Student: The target is a RidA family protein from Chloroflexota: MTGRIRVPAGGPWGDRIGYSRAVRVDDRVWVSGTTGTRPDGTVPEGTEAQTRLALGIIEQALREAGSSGDEAVRVRVFATDIDEWEAIGAILVEHFGRAKPAMTMVQVARLIDPEHRIEIEVDAVIGSAR

The starting minibinder is: MIDERLVARARGIADEIRERLGDGSFDFTIERLQDGSLEVFLDAPLSAVFFIKPDDERSPEEILAEVRERIEEYAEELAAR

Tutor: All structures and effects here are computed, and none comes from experiment.

Student: Do the substitutions R70H and E73H tend to improve or spoil binding?

Tutor: They are predicted to improve it, so this design becomes the parent. Binder Arg70 hydrogen-bonded to target Gln60 but sat near the like-charged Arg63. His70 hydrogen-bonds to Arg63 instead, while His73 packs against it, replacing a salt bridge. Less repulsion may help, though the substitutions share the credit.

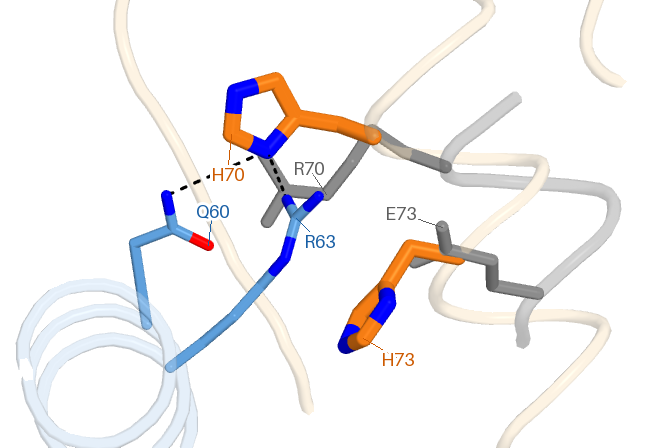
R70H and E73H by target Gln60 and Arg63, with old side chains gray, new ones orange and target residues blue. Throughout, dashed lines are the polar contacts of just the one model drawn; the description keeps to bonds found in a majority of the models.

Student: After E39R, does the binder attach better?

Tutor: No, far less well in the prediction, with no reliable placement. The binder's Glu39 formed a salt bridge with target Arg38, which an arginine would probably repel.

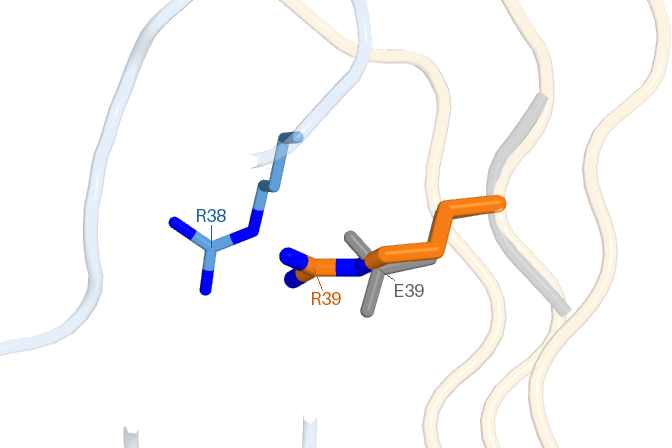
E39R overlaid on the parent's pose, by target Arg38.

Student: Does S47D strengthen, weaken or preserve binding?

Tutor: It weakens it greatly, by this estimate. Binder Ser47 lay against target Arg52, with a backbone hydrogen bond to His95. Aspartate pairs with Arg52 but loses that bond and approaches the target's negative Glu94. Binder Asp43 also loses its salt bridge to Arg52.

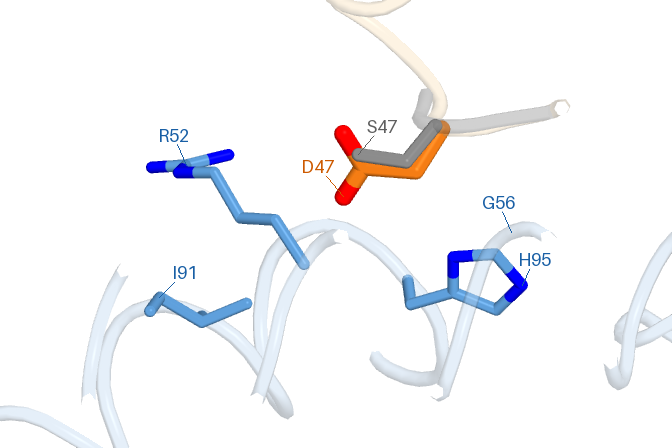
S47D by target Arg52, Gly56 and His95.

Student: True or false: L33K with E39Y strengthens binding.

Tutor: False; predicted binding gets much weaker, and the pose is uncertain. Binder Leu33 rested against target Arg38 and Asp40. The pair puts a positive charge near Arg38 and removes its acidic partner, and either could hurt.

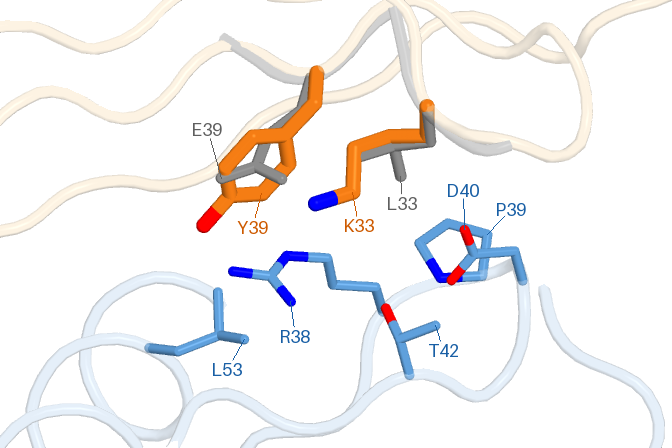
L33K and E39Y overlaid on the parent's pose, by target Arg38, Pro39 and Asp40.

Student: What do A44R and L46I do to binding?

Tutor: They are expected to improve it, and both are kept. Binder Ala44 had no steady contact, whereas arginine reaches target Glu94 for a salt bridge and lies along Arg52 despite their like charges. Ile46 keeps the leucine's contact with target His95 and adds Glu59. Either may contribute.

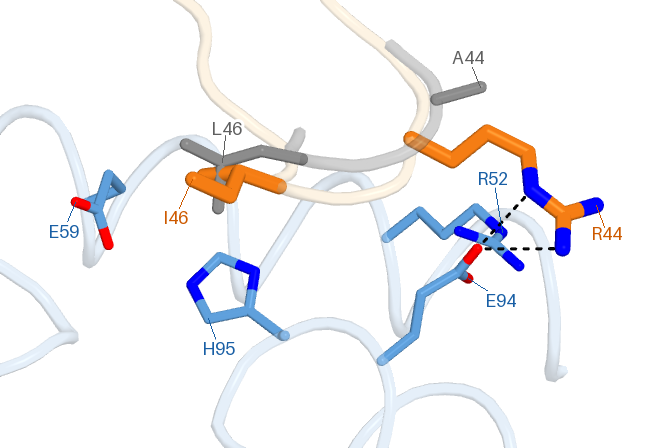
A44R and L46I by target Arg52, Glu59, Glu94 and His95.

Student: Is attachment better after I46T and V49D?

Tutor: No, it is predicted to be far worse, with no dependable pose. Binder Val49 sat on target Leu53, Gly56 and Ile57, its backbone hydrogen-bonded to Gly56. That nonpolar patch probably suits aspartate poorly, and threonine also reduces the nonpolar surface at binder position 46.

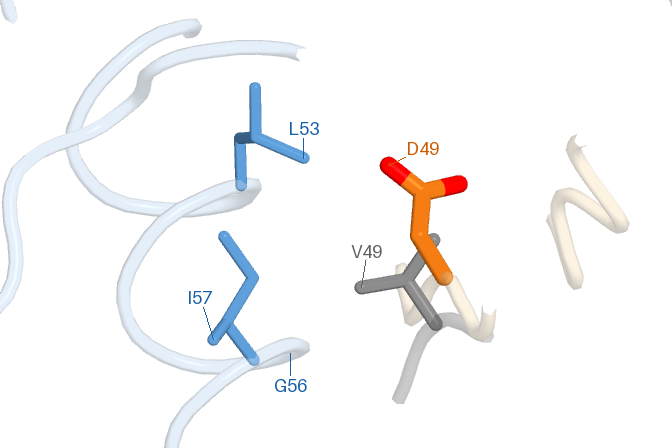
V49D by target Leu53, Gly56 and Ile57.

Student: What is your estimate for L33K with V49E?

Tutor: Much weaker predicted binding, again without a trustworthy pose. Both turn nonpolar binder contacts into charges, one by target Arg38 and one over Leu53 and Ile57, so the blame cannot be divided.

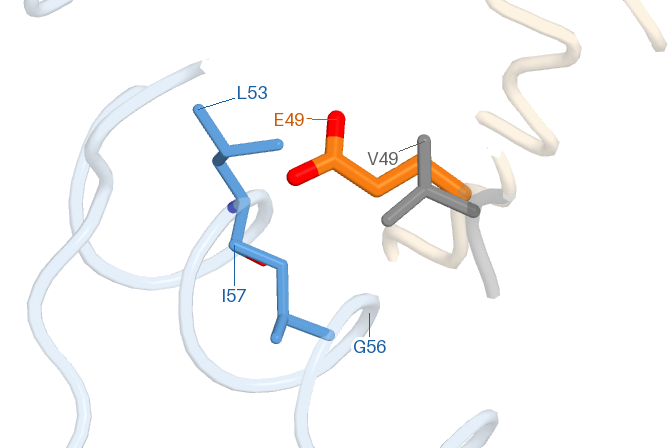
V49E overlaid on the parent's pose, by target Leu53, Gly56 and Ile57.

Student: True or false: R44E with P45T strengthens binding.

Tutor: False; modelled binding gets weaker. Binder Thr45 touches target Glu94 as the proline did. Glu44 makes a backbone hydrogen bond to target Arg52 but gives up the salt bridge to Glu94, a plausible cost. Binder Ile46 also leaves target Glu59.

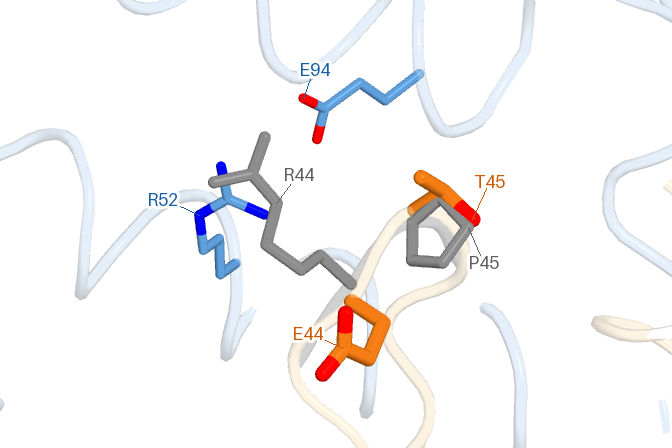
R44E and P45T by target Arg52 and Glu94.

Student: Do D43P and F51W tend to help or harm?

Tutor: They help in the prediction, giving the next parent. Binder Pro43 keeps the aspartate's backbone hydrogen bond to target Arg52. Phe51 touched target Arg38 and Pro39, and the larger tryptophan also reaches Leu53 and Ile57. That wider nonpolar cover is a likely benefit, though proline may also stiffen the loop.

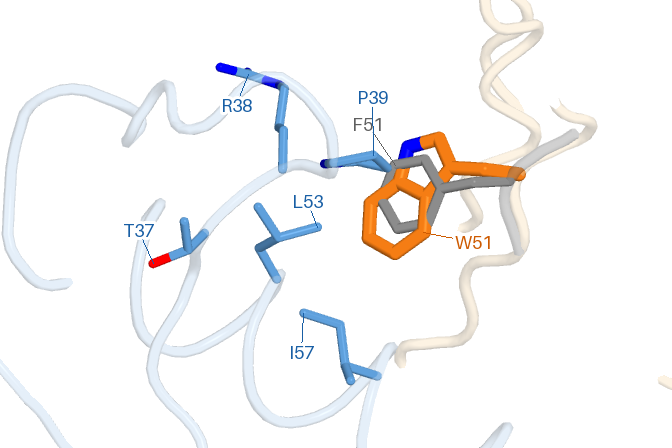
F51W by target Arg38, Pro39, Leu53 and Ile57.

Student: Does the binder attach better with L33M and Y74M?

Tutor: No, far less well, as computed. Binder Leu33 lay against target Arg38, and Tyr74 against Glu59. The methionines only graze the target, Met33 at Arg38 and Asp40, Met74 at Arg63. Binder Val49 also loses its backbone bond to target Gly56, suggesting a looser fit overall.

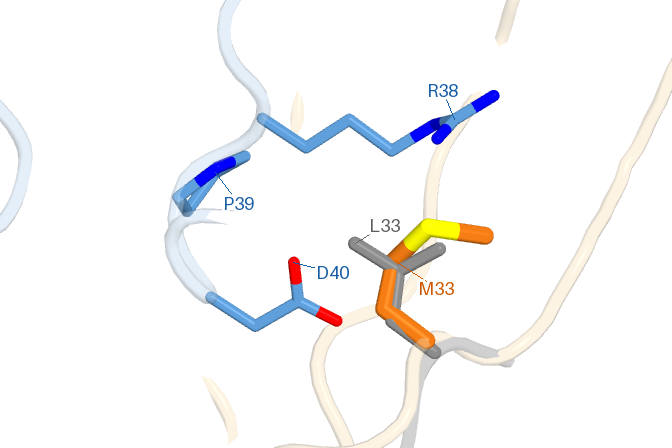
L33M by target Arg38, Pro39 and Asp40.

Student: Do P43G and S47V strengthen, weaken or preserve binding?

Tutor: They weaken it sharply, by this estimate. Binder Gly43 keeps the backbone bond to target Arg52. Val47 adds packing on target Gly56 and His95 to the serine's contacts with Arg52 and Leu55, yet binder Pro45 leaves target Glu94. Valine may crowd the loop, or glycine loosen it.

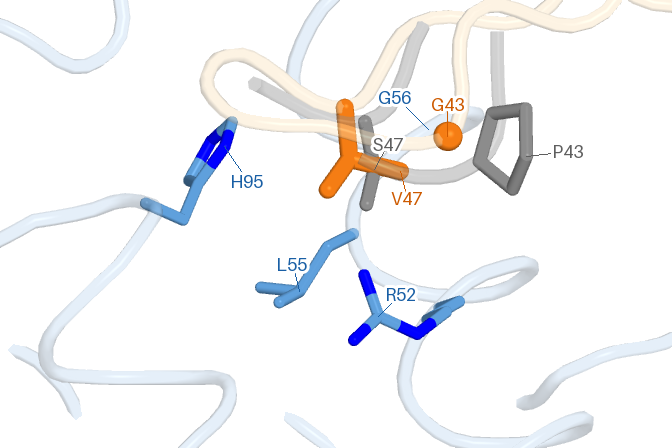
P43G and S47V by target Arg52, Leu55, Gly56 and His95.

Student: True or false: L33F with S47T strengthens binding.

Tutor: False; predicted binding falls steeply. Binder Phe33 meets target Arg38 as leucine did. Thr47 adds contact with target Gly56, and Pro45 again loses target Glu94. A branched side chain at 47 may fit badly, though this step does not isolate it.

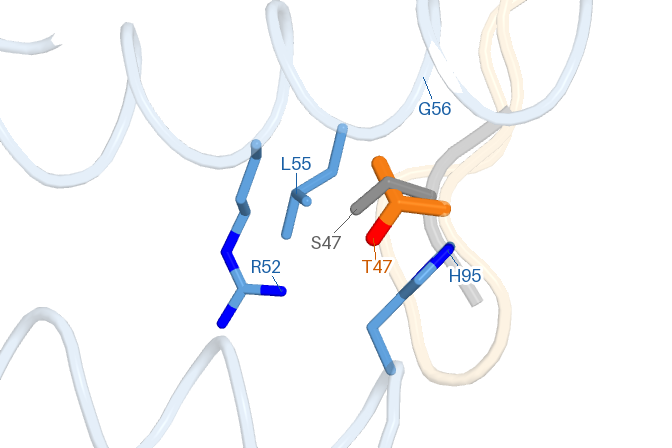
S47T by target Arg52, Leu55, Gly56 and His95.

Student: Do F41L and I46S improve or spoil binding?

Tutor: They are predicted to spoil it badly, leaving no convincing pose. Binder Phe41 covered target Arg52 and Leu53, and Ile46 touched Glu59. Both replacements are smaller, so lost packing is a reasonable guess.

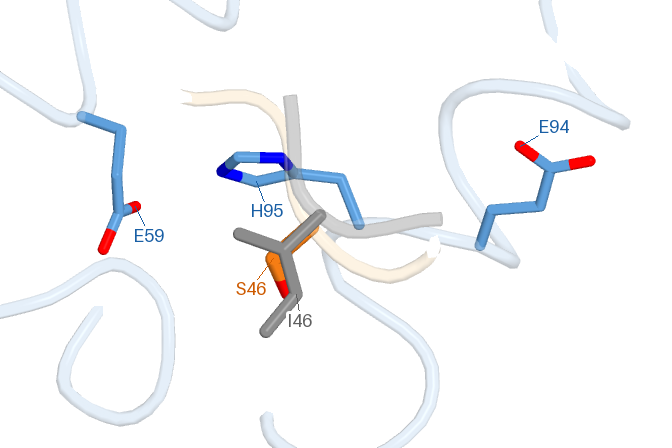
I46S by target Glu59, Glu94 and His95.

Student: Does the binder attach better after A48Y?

Tutor: Yes, it is predicted to, and the substitution joins the parent. Binder Ala48 only brushed target Gly56. Tyrosine lies across target Glu59, Gln60 and Arg63 and hydrogen-bonds to Arg63. A ring with a polar tip seems well suited to these long polar side chains, even though binder Phe50 and Tyr74 lose their contacts there.

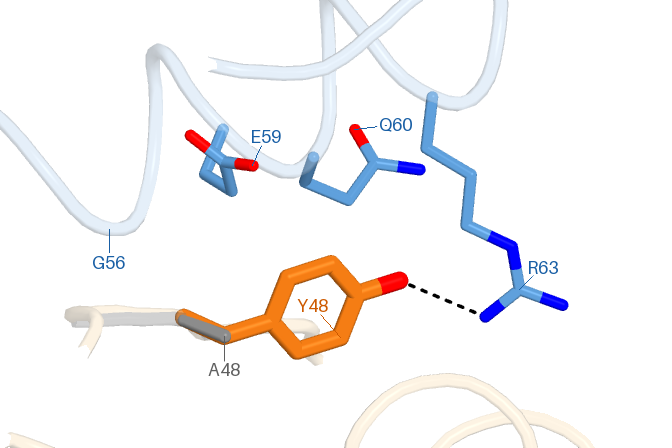
A48Y by target Gly56, Glu59, Gln60 and Arg63.

Student: What is your estimate for S47Q?

Tutor: Greatly weakened binding, according to the prediction. Glutamine gains hydrogen bonds to target Glu94 and His95 but loses the serine's bond to the Arg52 backbone. Binder Arg44 and Pro45 stop packing against target Glu94, which suggests that the longer side chain displaces its neighbours.

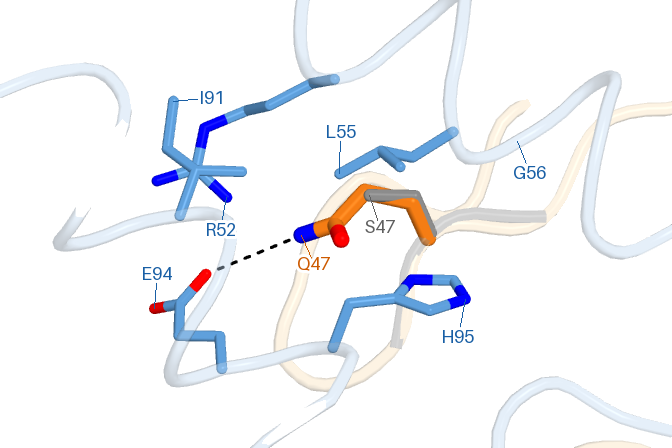
S47Q by target Arg52, Leu55, Glu94 and His95.

Student: True or false: V49E alone strengthens binding.

Tutor: False; computed binding is far weaker. Glutamate keeps the valine's contacts with target Leu53, Gly56 and Ile57, though binder Trp51 loses Leu53. Burying a charge on this nonpolar patch is probably costly, which fits the earlier pairs with an acid here.

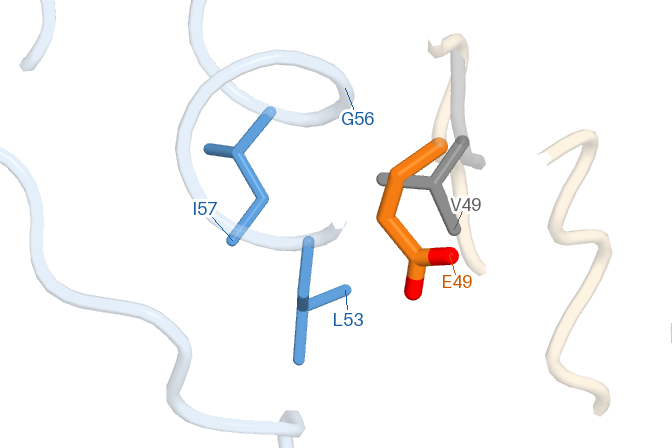
V49E by target Leu53, Gly56 and Ile57.

Student: Do S47E and H70E tend to improve or spoil binding?

Tutor: They tend to spoil it in the prediction. Binder Glu70 replaces a hydrogen bond to target Arg63 with a salt bridge. Glu47 pairs with target Arg52 and hydrogen-bonds to His95, but loses the serine's bond to the Arg52 backbone and nears the like-charged Glu94. Every replacement for Ser47 has been larger, so limited room may be the common problem.

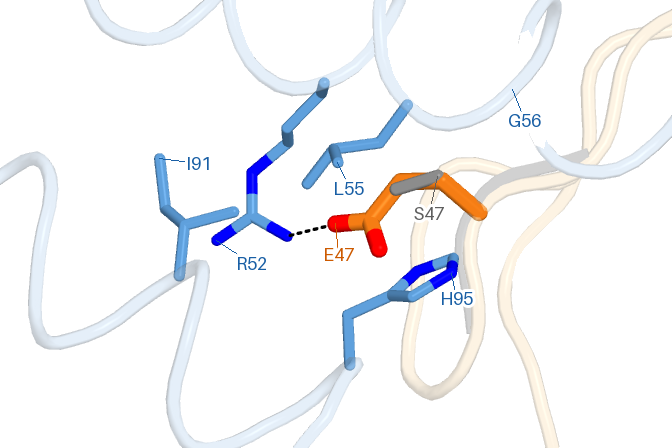
S47E by target Arg52, Leu55, Gly56 and His95.

Student: Which design comes out best?

Tutor: The parent carrying D43P, A44R, L46I, A48Y, F51W, R70H and E73H. Its predicted binding is far better than the start's, with a confidently modelled interface.

Its sequence is: MIDERLVARARGIADEIRERLGDGSFDFTIERLQDGSLEVFLPRPISYVFWIKPDDERSPEEILAEVREHIEHYAEELAAR

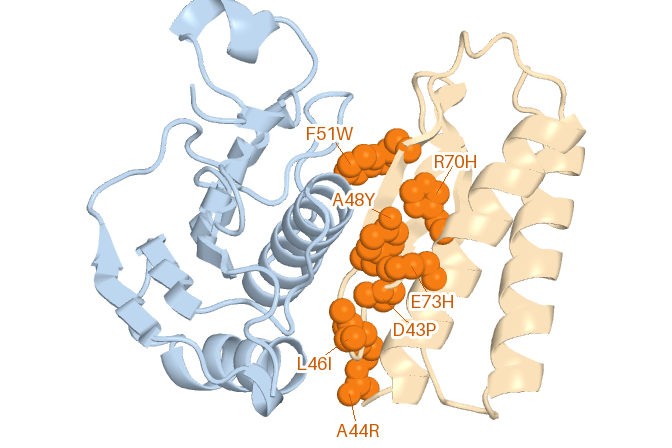
The final complex, with the target pale blue, the binder pale orange and side chains that differ from the start as orange spheres.

Student: What does this target want from a binder?

Tutor: The predictions favor nonpolar cover for target Leu53, Gly56 and Ile57, supplied by binder Val49 with Phe41 and Trp51 alongside. Around that they favor an acid at binder position 39 for target Arg38, a small serine at 47, and a tyrosine at 48 reaching target Arg63. Arg44 facing target Glu94, Pro43, Ile46, and histidines at 70 and 73 are also favored, though each arrived in a pair.

They disfavor an acid at 49, a positive charge at 39 and anything tried that is larger than serine at 47, even when it adds a salt bridge or hydrogen bond. Replacing Leu33, or making position 46 small and polar, also fares badly, but was only tried alongside other substitutions.